# Shaping a minibinder for a HotDog-fold protein

The target is a HotDog ACOT-type domain-containing protein from Acidihalobacter, or possibly one domain of it. Its binding site spans a helix, strands and neighboring loops, offering both nonpolar side chains and exposed backbone.

Target sequence: MRSAPGLLGGVEPVLRVPVRADKAQERGEIGNLFGGWLMAQIDIAGGIVAVLRSRGPAVTAAVEQLAFLVPVRVWDVLSVYADLLDIGRTSMRIRVEAYVHRNPQAPEFIRVAEATLTYVAVDAAGEPRPVRDENAARHSAPAAAMLD

Starting binder, 94 residues: SELVEELLKVFEKQGGGLPISYDTKDAKKIAGSEENTKKLQKALDKMFKYNTKNFDKMTAKEAFEKLEELLKEAGLSDEIIKKFMKYQIKKMEQ

All structures and outcomes here are computed, not measured, with each effect judged by comparing predicted interfaces. Every variant changes binder residues in the parent, the best design so far.

## The central helix and its neighbors

Should p.Tyr22Ser + p.Phe48Tyr be considered a gain-of-binding variant? No, predicted binding falls sharply. In the parent, Tyr22 rests against target Glu64, and Phe48 nestles among target Met39, Val63, Leu66 and Leu117. The variant cannot be placed reliably. Burying a hydroxyl in that greasy pocket may be costly, as may losing the ring at 22.

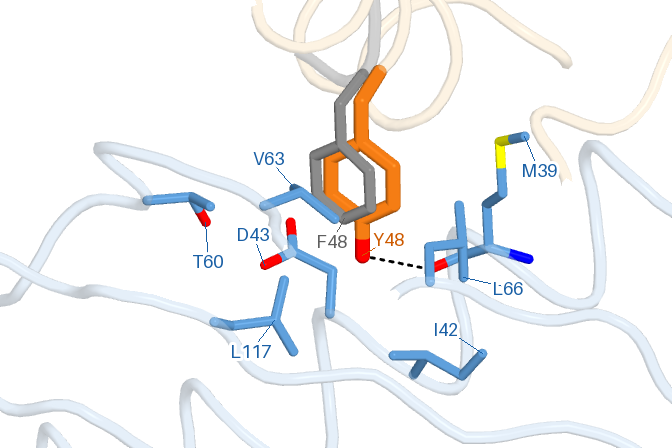
Binder p.Phe48Tyr near target Met39, Val63 and Leu117, with the old side chain gray, the new orange and target residues blue. In every panel, a dashed line is a polar contact in that particular model; a bond that most other predictions lack is treated as absent in the text.

Is p.Phe55Tyr + p.Phe64Leu likely to make the binder stickier? No, it is predicted to be less sticky. Residue 55 still covers target Gly36, Trp37 and Ala40, and residue 64 still meets target Leu33, so the contacts leave the loss unexplained.

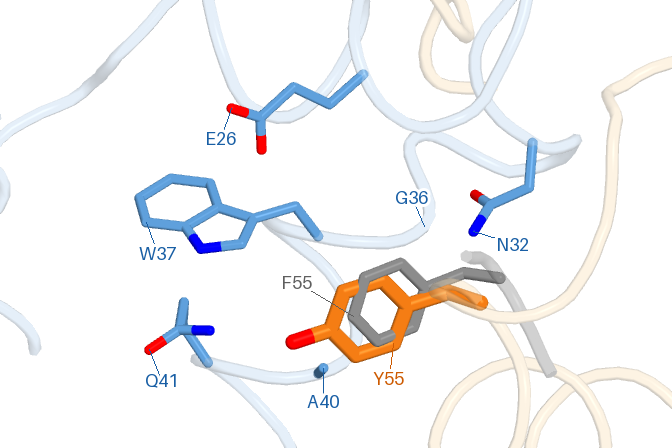
Binder p.Phe55Tyr near target Gly36, Trp37 and Ala40.

Does p.Asp45Thr + p.Thr52Ala + p.Phe55Tyr leave binding increased, decreased or unchanged? Increased, by prediction, and this becomes the parent. Thr45 keeps aspartate's hydrogen bond to the target's Val63 backbone and now also packs against that residue, plausibly helped by its methyl group. Ala52 and Tyr55 keep their predecessors' partners, while binder Lys49 gains a hydrogen bond to the target's Thr60 backbone. No single change can claim the credit.

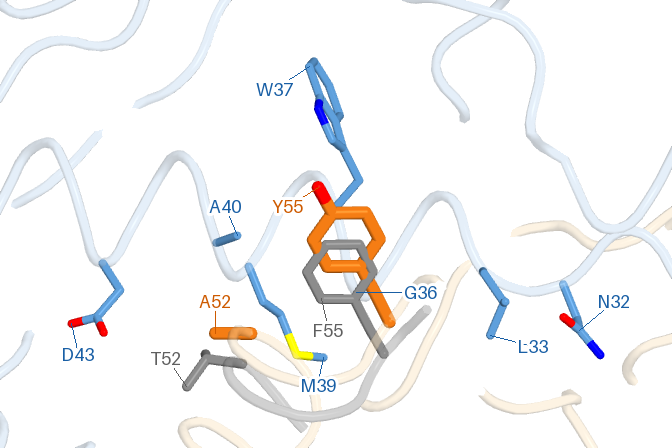
Binder p.Phe55Tyr + p.Thr52Ala near target Trp37, Met39 and Ala40.

## The binder's loops and adjoining helices

Where does p.Gly17Met + p.Asn51His land relative to the parent? About level in predicted binding, so the parent stays. Methionine reaches target Phe34 and Pro71, where glycine only grazed the former, and histidine meets target Met39 as asparagine did. Extra contact need not bring a gain.

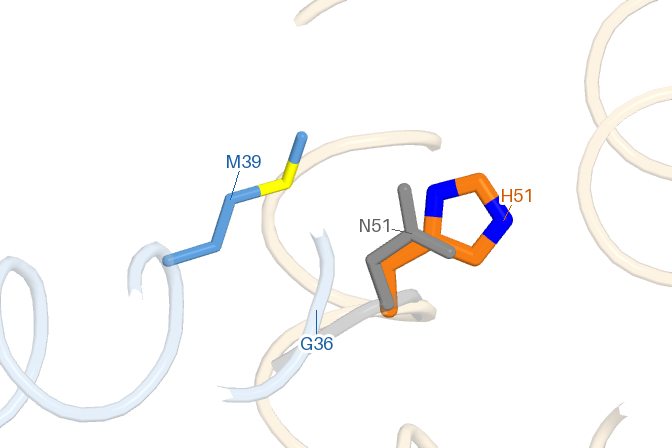
Binder p.Asn51His near target Gly36 and Met39.

Is p.Leu18Ser + p.Met47Ala bad news for binding? No, predicted binding rises, and both changes carry forward. Serine gives up leucine's hold on target Val70 and Pro71, while residue 47 has no stable target contact before or after. The binder shifts, bringing its Leu44 against target Val63 and its Ala63 against target Phe34. Smaller side chains may let it settle better.

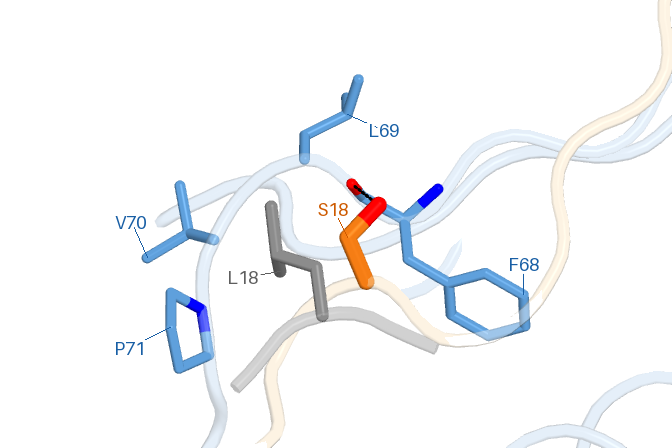
Binder p.Leu18Ser near target Phe68, Val70 and Pro71.

Does p.Leu44Phe + p.Tyr55Phe count as a gain-of-binding variant? No, it is predicted to be roughly neutral and is not kept. Phe44 adds target Leu66 to leucine's contact with Val63, and Phe55 still covers target Gly36, Trp37 and Ala40. The ring at 55 probably matters more than its hydroxyl.

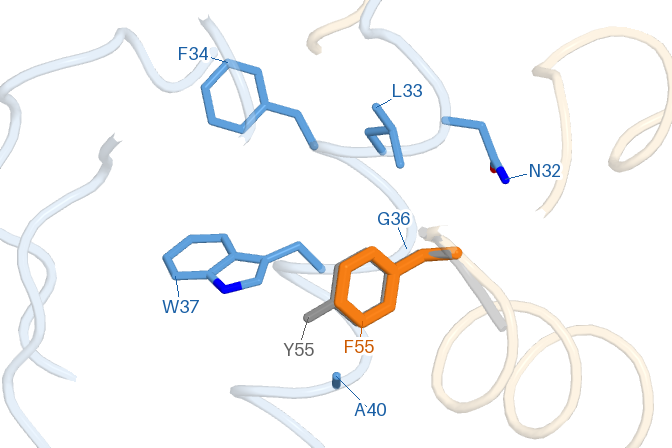
Binder p.Tyr55Phe near target Gly36, Trp37 and Ala40.

## Between the target's strands, helix and loop

Would p.Gln41Phe + p.Ala63Ile make the binder stickier? No, modelled binding weakens. Phenylalanine touches target Glu64 but cannot replace glutamine's hydrogen bond to the Val63 backbone. Isoleucine loses alanine's contact with target Phe34, and the binder shifts. Either loss could contribute.

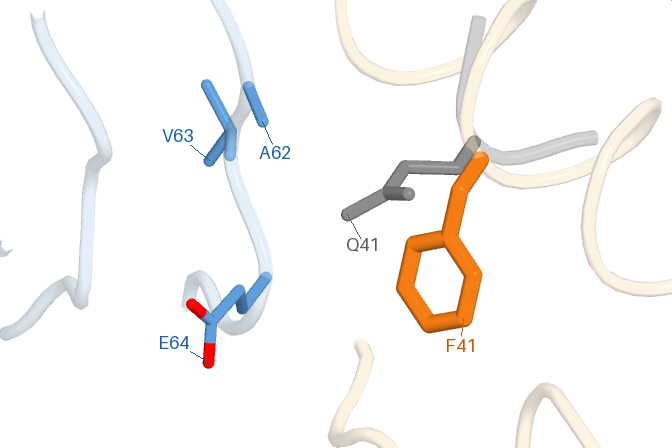
Binder p.Gln41Phe near target Ala62, Val63 and Glu64.

Does p.Ala52Arg + p.Ala60Leu raise binding, lower it or leave it alone? It greatly lowers predicted binding. Arginine keeps alanine's partners and adds a salt bridge to target Asp43 plus hydrogen bonds, while residue 60 moves from target Phe34 to Ile30. Binder Pro19 and Leu44 both lose packing, suggesting that added bulk costs more than the polar bonds repay.

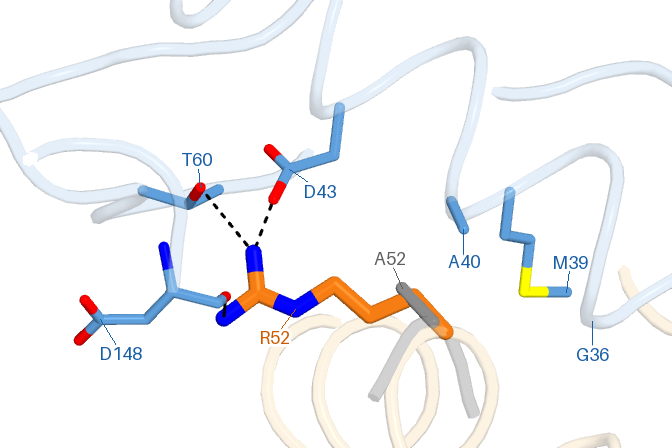
Binder p.Ala52Arg near target Asp43, Thr60 and Asp148.

Where does p.Thr24Tyr + p.Phe48Met + p.Asp56Ser stand against the parent? Below it in predicted binding. Tyr24 keeps the backbone pairing with target Glu64 but loses threonine's additional hydrogen bond. Met48 no longer reaches target Ile42 or Leu66, so it probably fills the pocket less well than a ring. Residue 56 has no lasting target contact either way.

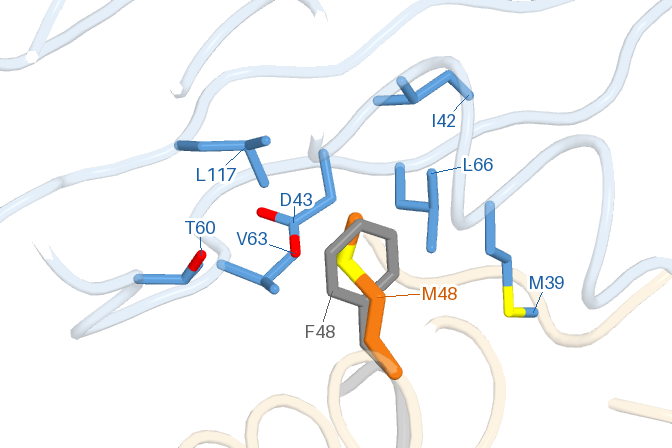
Binder p.Phe48Met near target Ile42, Val63 and Leu66.

Does p.Thr45Tyr + p.Phe48Met + p.Ala52Leu spell trouble? Yes, predicted binding suffers badly. Tyr45 bonds to the target backbone at Thr60 instead of Val63, Met48 loses target Ile42, Leu66 and Leu117, and Leu52 extends to target Asp43. The binder shifts and its Gln41 loses its hydrogen bond. Larger neighbors may be holding residue 48 out of its pocket.

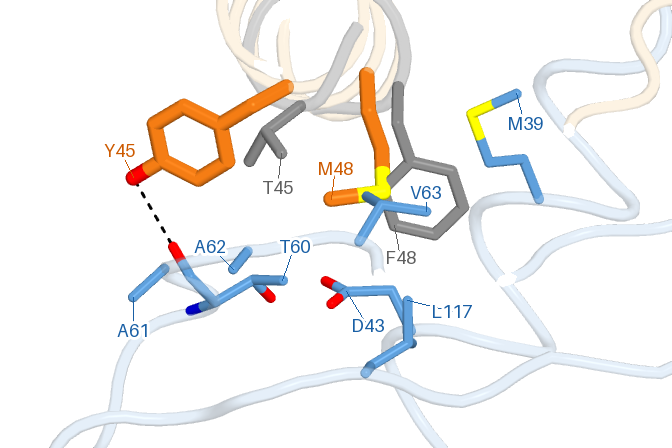
Binder p.Phe48Met + p.Thr45Tyr near target Met39, Thr60 and Val63.

## Around the target's Phe34 and strand edge

Is p.Ser18Asn + p.Asp23Gln + p.Ala63Glu a gain-of-binding variant? No, the predicted loss is large. Asn18 and Gln23 replace glancing contacts with packing against target Pro71 and Gln65, respectively. Glu63 hydrogen-bonds to target Asn32, but the binder shifts and its residues 11, 19 and 63 all leave target Phe34. A charge beside that nonpolar ring may be unwelcome.

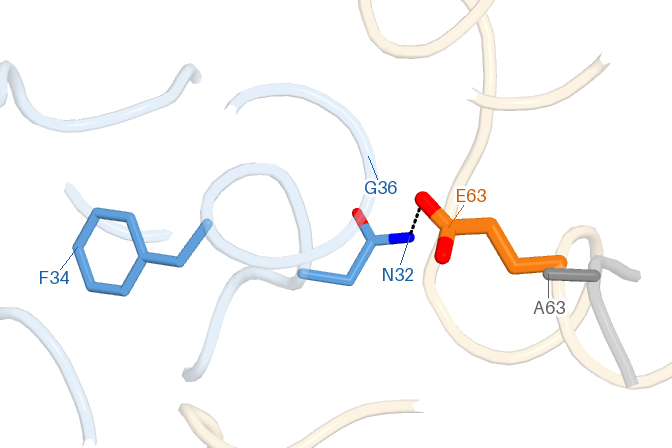
Binder p.Ala63Glu near target Asn32, Phe34 and Gly36.

Is p.Phe11Arg + p.Tyr22Met + p.Asn51Gln likely to be stickier? No, it is expected to be less sticky. Arg11 trades packing against target Leu33 and Phe34 for a salt bridge to Glu26. Met22 keeps the backbone bond to target Leu66 but loses the ring's contacts with Val63 and Glu64. Gln51 swaps target Phe34 for Leu33. The lost packing seems to outweigh the charge pair.

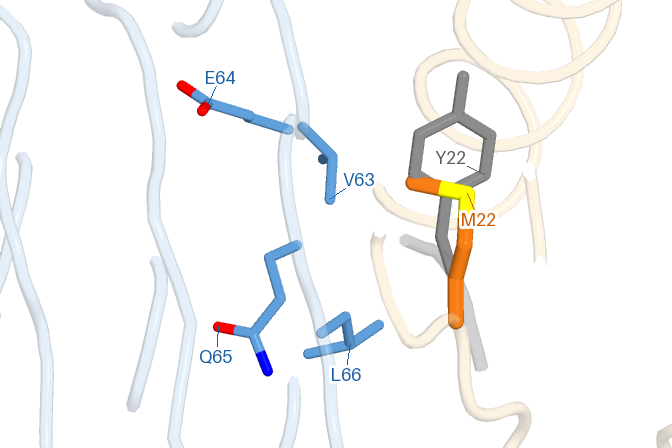
Binder p.Tyr22Met near target Val63, Glu64 and Leu66.

With p.Phe11Tyr + p.Lys53Arg, is binding increased, decreased or unchanged? Essentially unchanged in the prediction, so the parent remains. Tyr11 leaves target Leu33 and Phe34, while Arg53 forms a salt bridge to target Asp148 where lysine had no consistent partner. The effects may cancel.

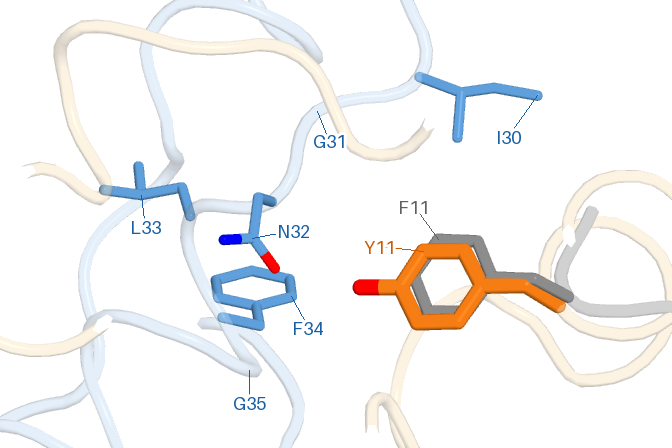
Binder p.Phe11Tyr near target Asn32, Leu33 and Phe34.

Where does p.Ser18Gln + p.Ile20Thr + p.Asp23Glu land? Its predicted binding is below the parent's. Gln18 bonds to the target's Phe68 backbone and Glu23 leans on target Gln65, both firmer contacts than before. However, the smaller, more polar Thr20 only brushes target Met39, and losing isoleucine's packing there may matter more.

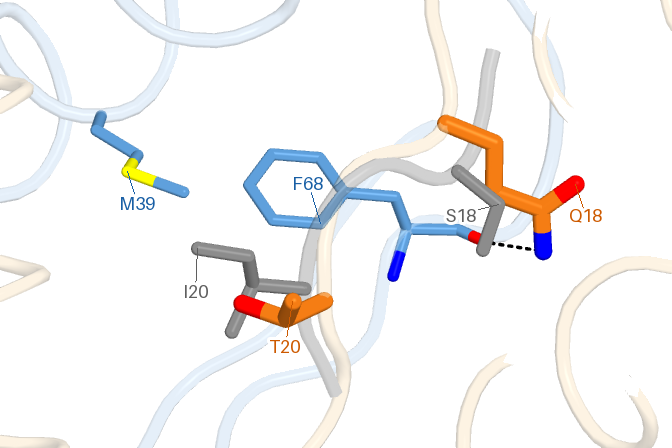
Binder p.Ile20Thr + p.Ser18Gln near target Met39 and Phe68.

## Along the central helix and its flanks

Is p.Phe11Ile + p.Ala52Ser bad news? Yes, computed binding suffers. Ile11 loses the ring's contacts with target Leu33 and Phe34, and as the binder shifts, its Pro19 and Ala63 also leave Phe34. Ser52 replaces packing against target Met39 with a hydrogen bond to its backbone, apparently too little compensation.

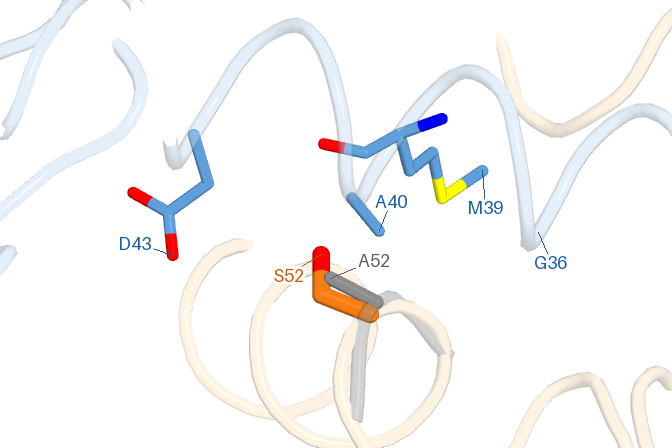
Binder p.Ala52Ser near target Met39 and Ala40.

Should p.Asp23Ser + p.Thr45Val + p.Lys53His be called a gain-of-binding variant? No, it loses predicted binding. Ser23 and His53 hardly engage the target, much like their predecessors. Valine has threonine's shape without its hydroxyl, and in the shifted binder neither it nor Gln41 bonds to the target's Val63 backbone. That points to a role for the hydroxyl, though the change is not isolated.

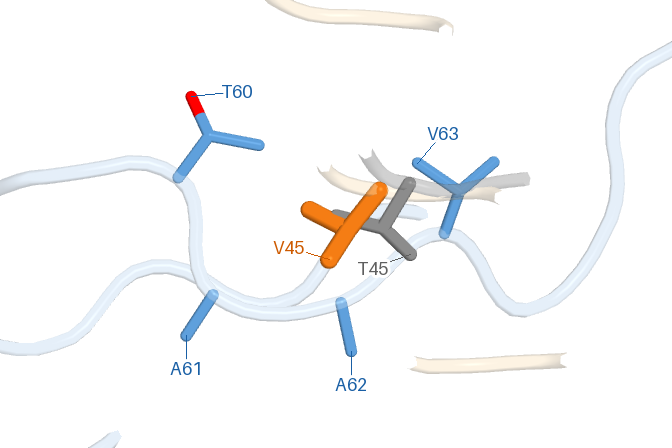
Binder p.Thr45Val near target Thr60, Ala62 and Val63.

Would p.Ser21Phe + p.Thr24Tyr + p.Asn51Asp make a stickier binder? No, predicted binding drops. Phe21 reaches target Phe68, where serine only skimmed Leu66, but Tyr24 again loses a hydrogen bond to target Glu64. Asp51 leaves target Phe34, as do binder Phe11 and Pro19 when the binder shifts. Placing a charge against target Met39 may add to the cost.

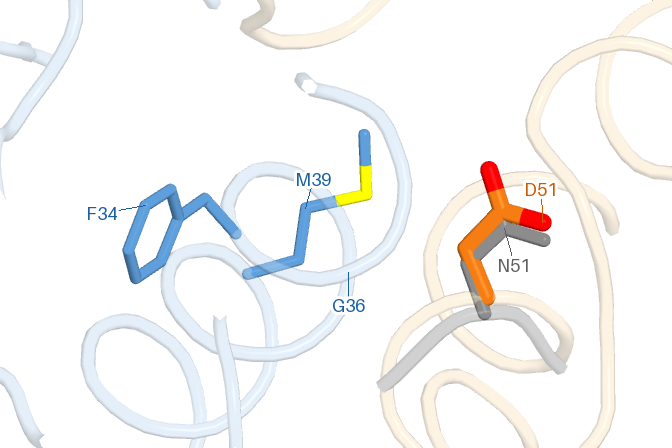
Binder p.Asn51Asp near target Phe34, Gly36 and Met39.

## The whole interface

The best design carries p.Leu18Ser + p.Asp45Thr + p.Met47Ala + p.Thr52Ala + p.Phe55Tyr. It is predicted to bind far better than the start, with a confidently modelled interface.

Final sequence: SELVEELLKVFEKQGGGSPISYDTKDAKKIAGSEENTKKLQKALTKAFKYNAKNYDKMTAKEAFEKLEELLKEAGLSDEIIKKFMKYQIKKMEQ

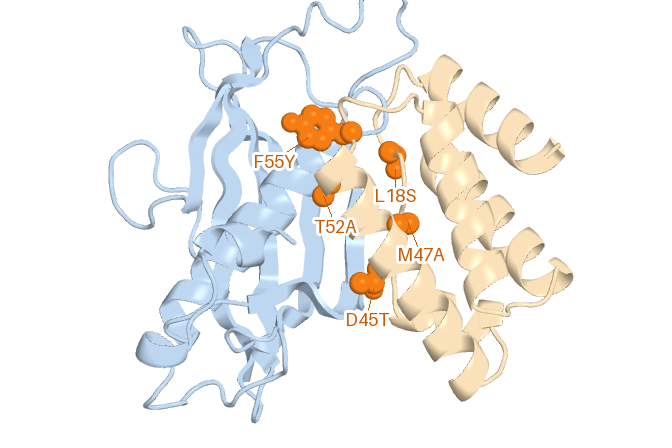
The final complex, with the target pale blue, the binder pale orange and side chains that differ from the start as orange spheres.

Because changes come in groups, preferences at single positions are inferences. The predictions favor phenylalanine at binder position 48, filling the pocket lined by target Met39, Ile42, Val63, Leu66 and Leu117. Along the strand, they favor hydrogen bonds to the target's backbone: binder Gln41 and Thr45 to Val63, Thr24 to Glu64, and the Tyr22 backbone to Leu66.

Around target Phe34 and Met39, they favor a largely nonpolar cover from binder Phe11, Pro19 and Ile20, with neutral Asn51, an aromatic ring at 55 and small alanines at 52, 60 and 63. They disfavor bulk or charge at those alanines, losing the hydrogen bonds to target Val63, and giving up central packing for extra contacts at the rim.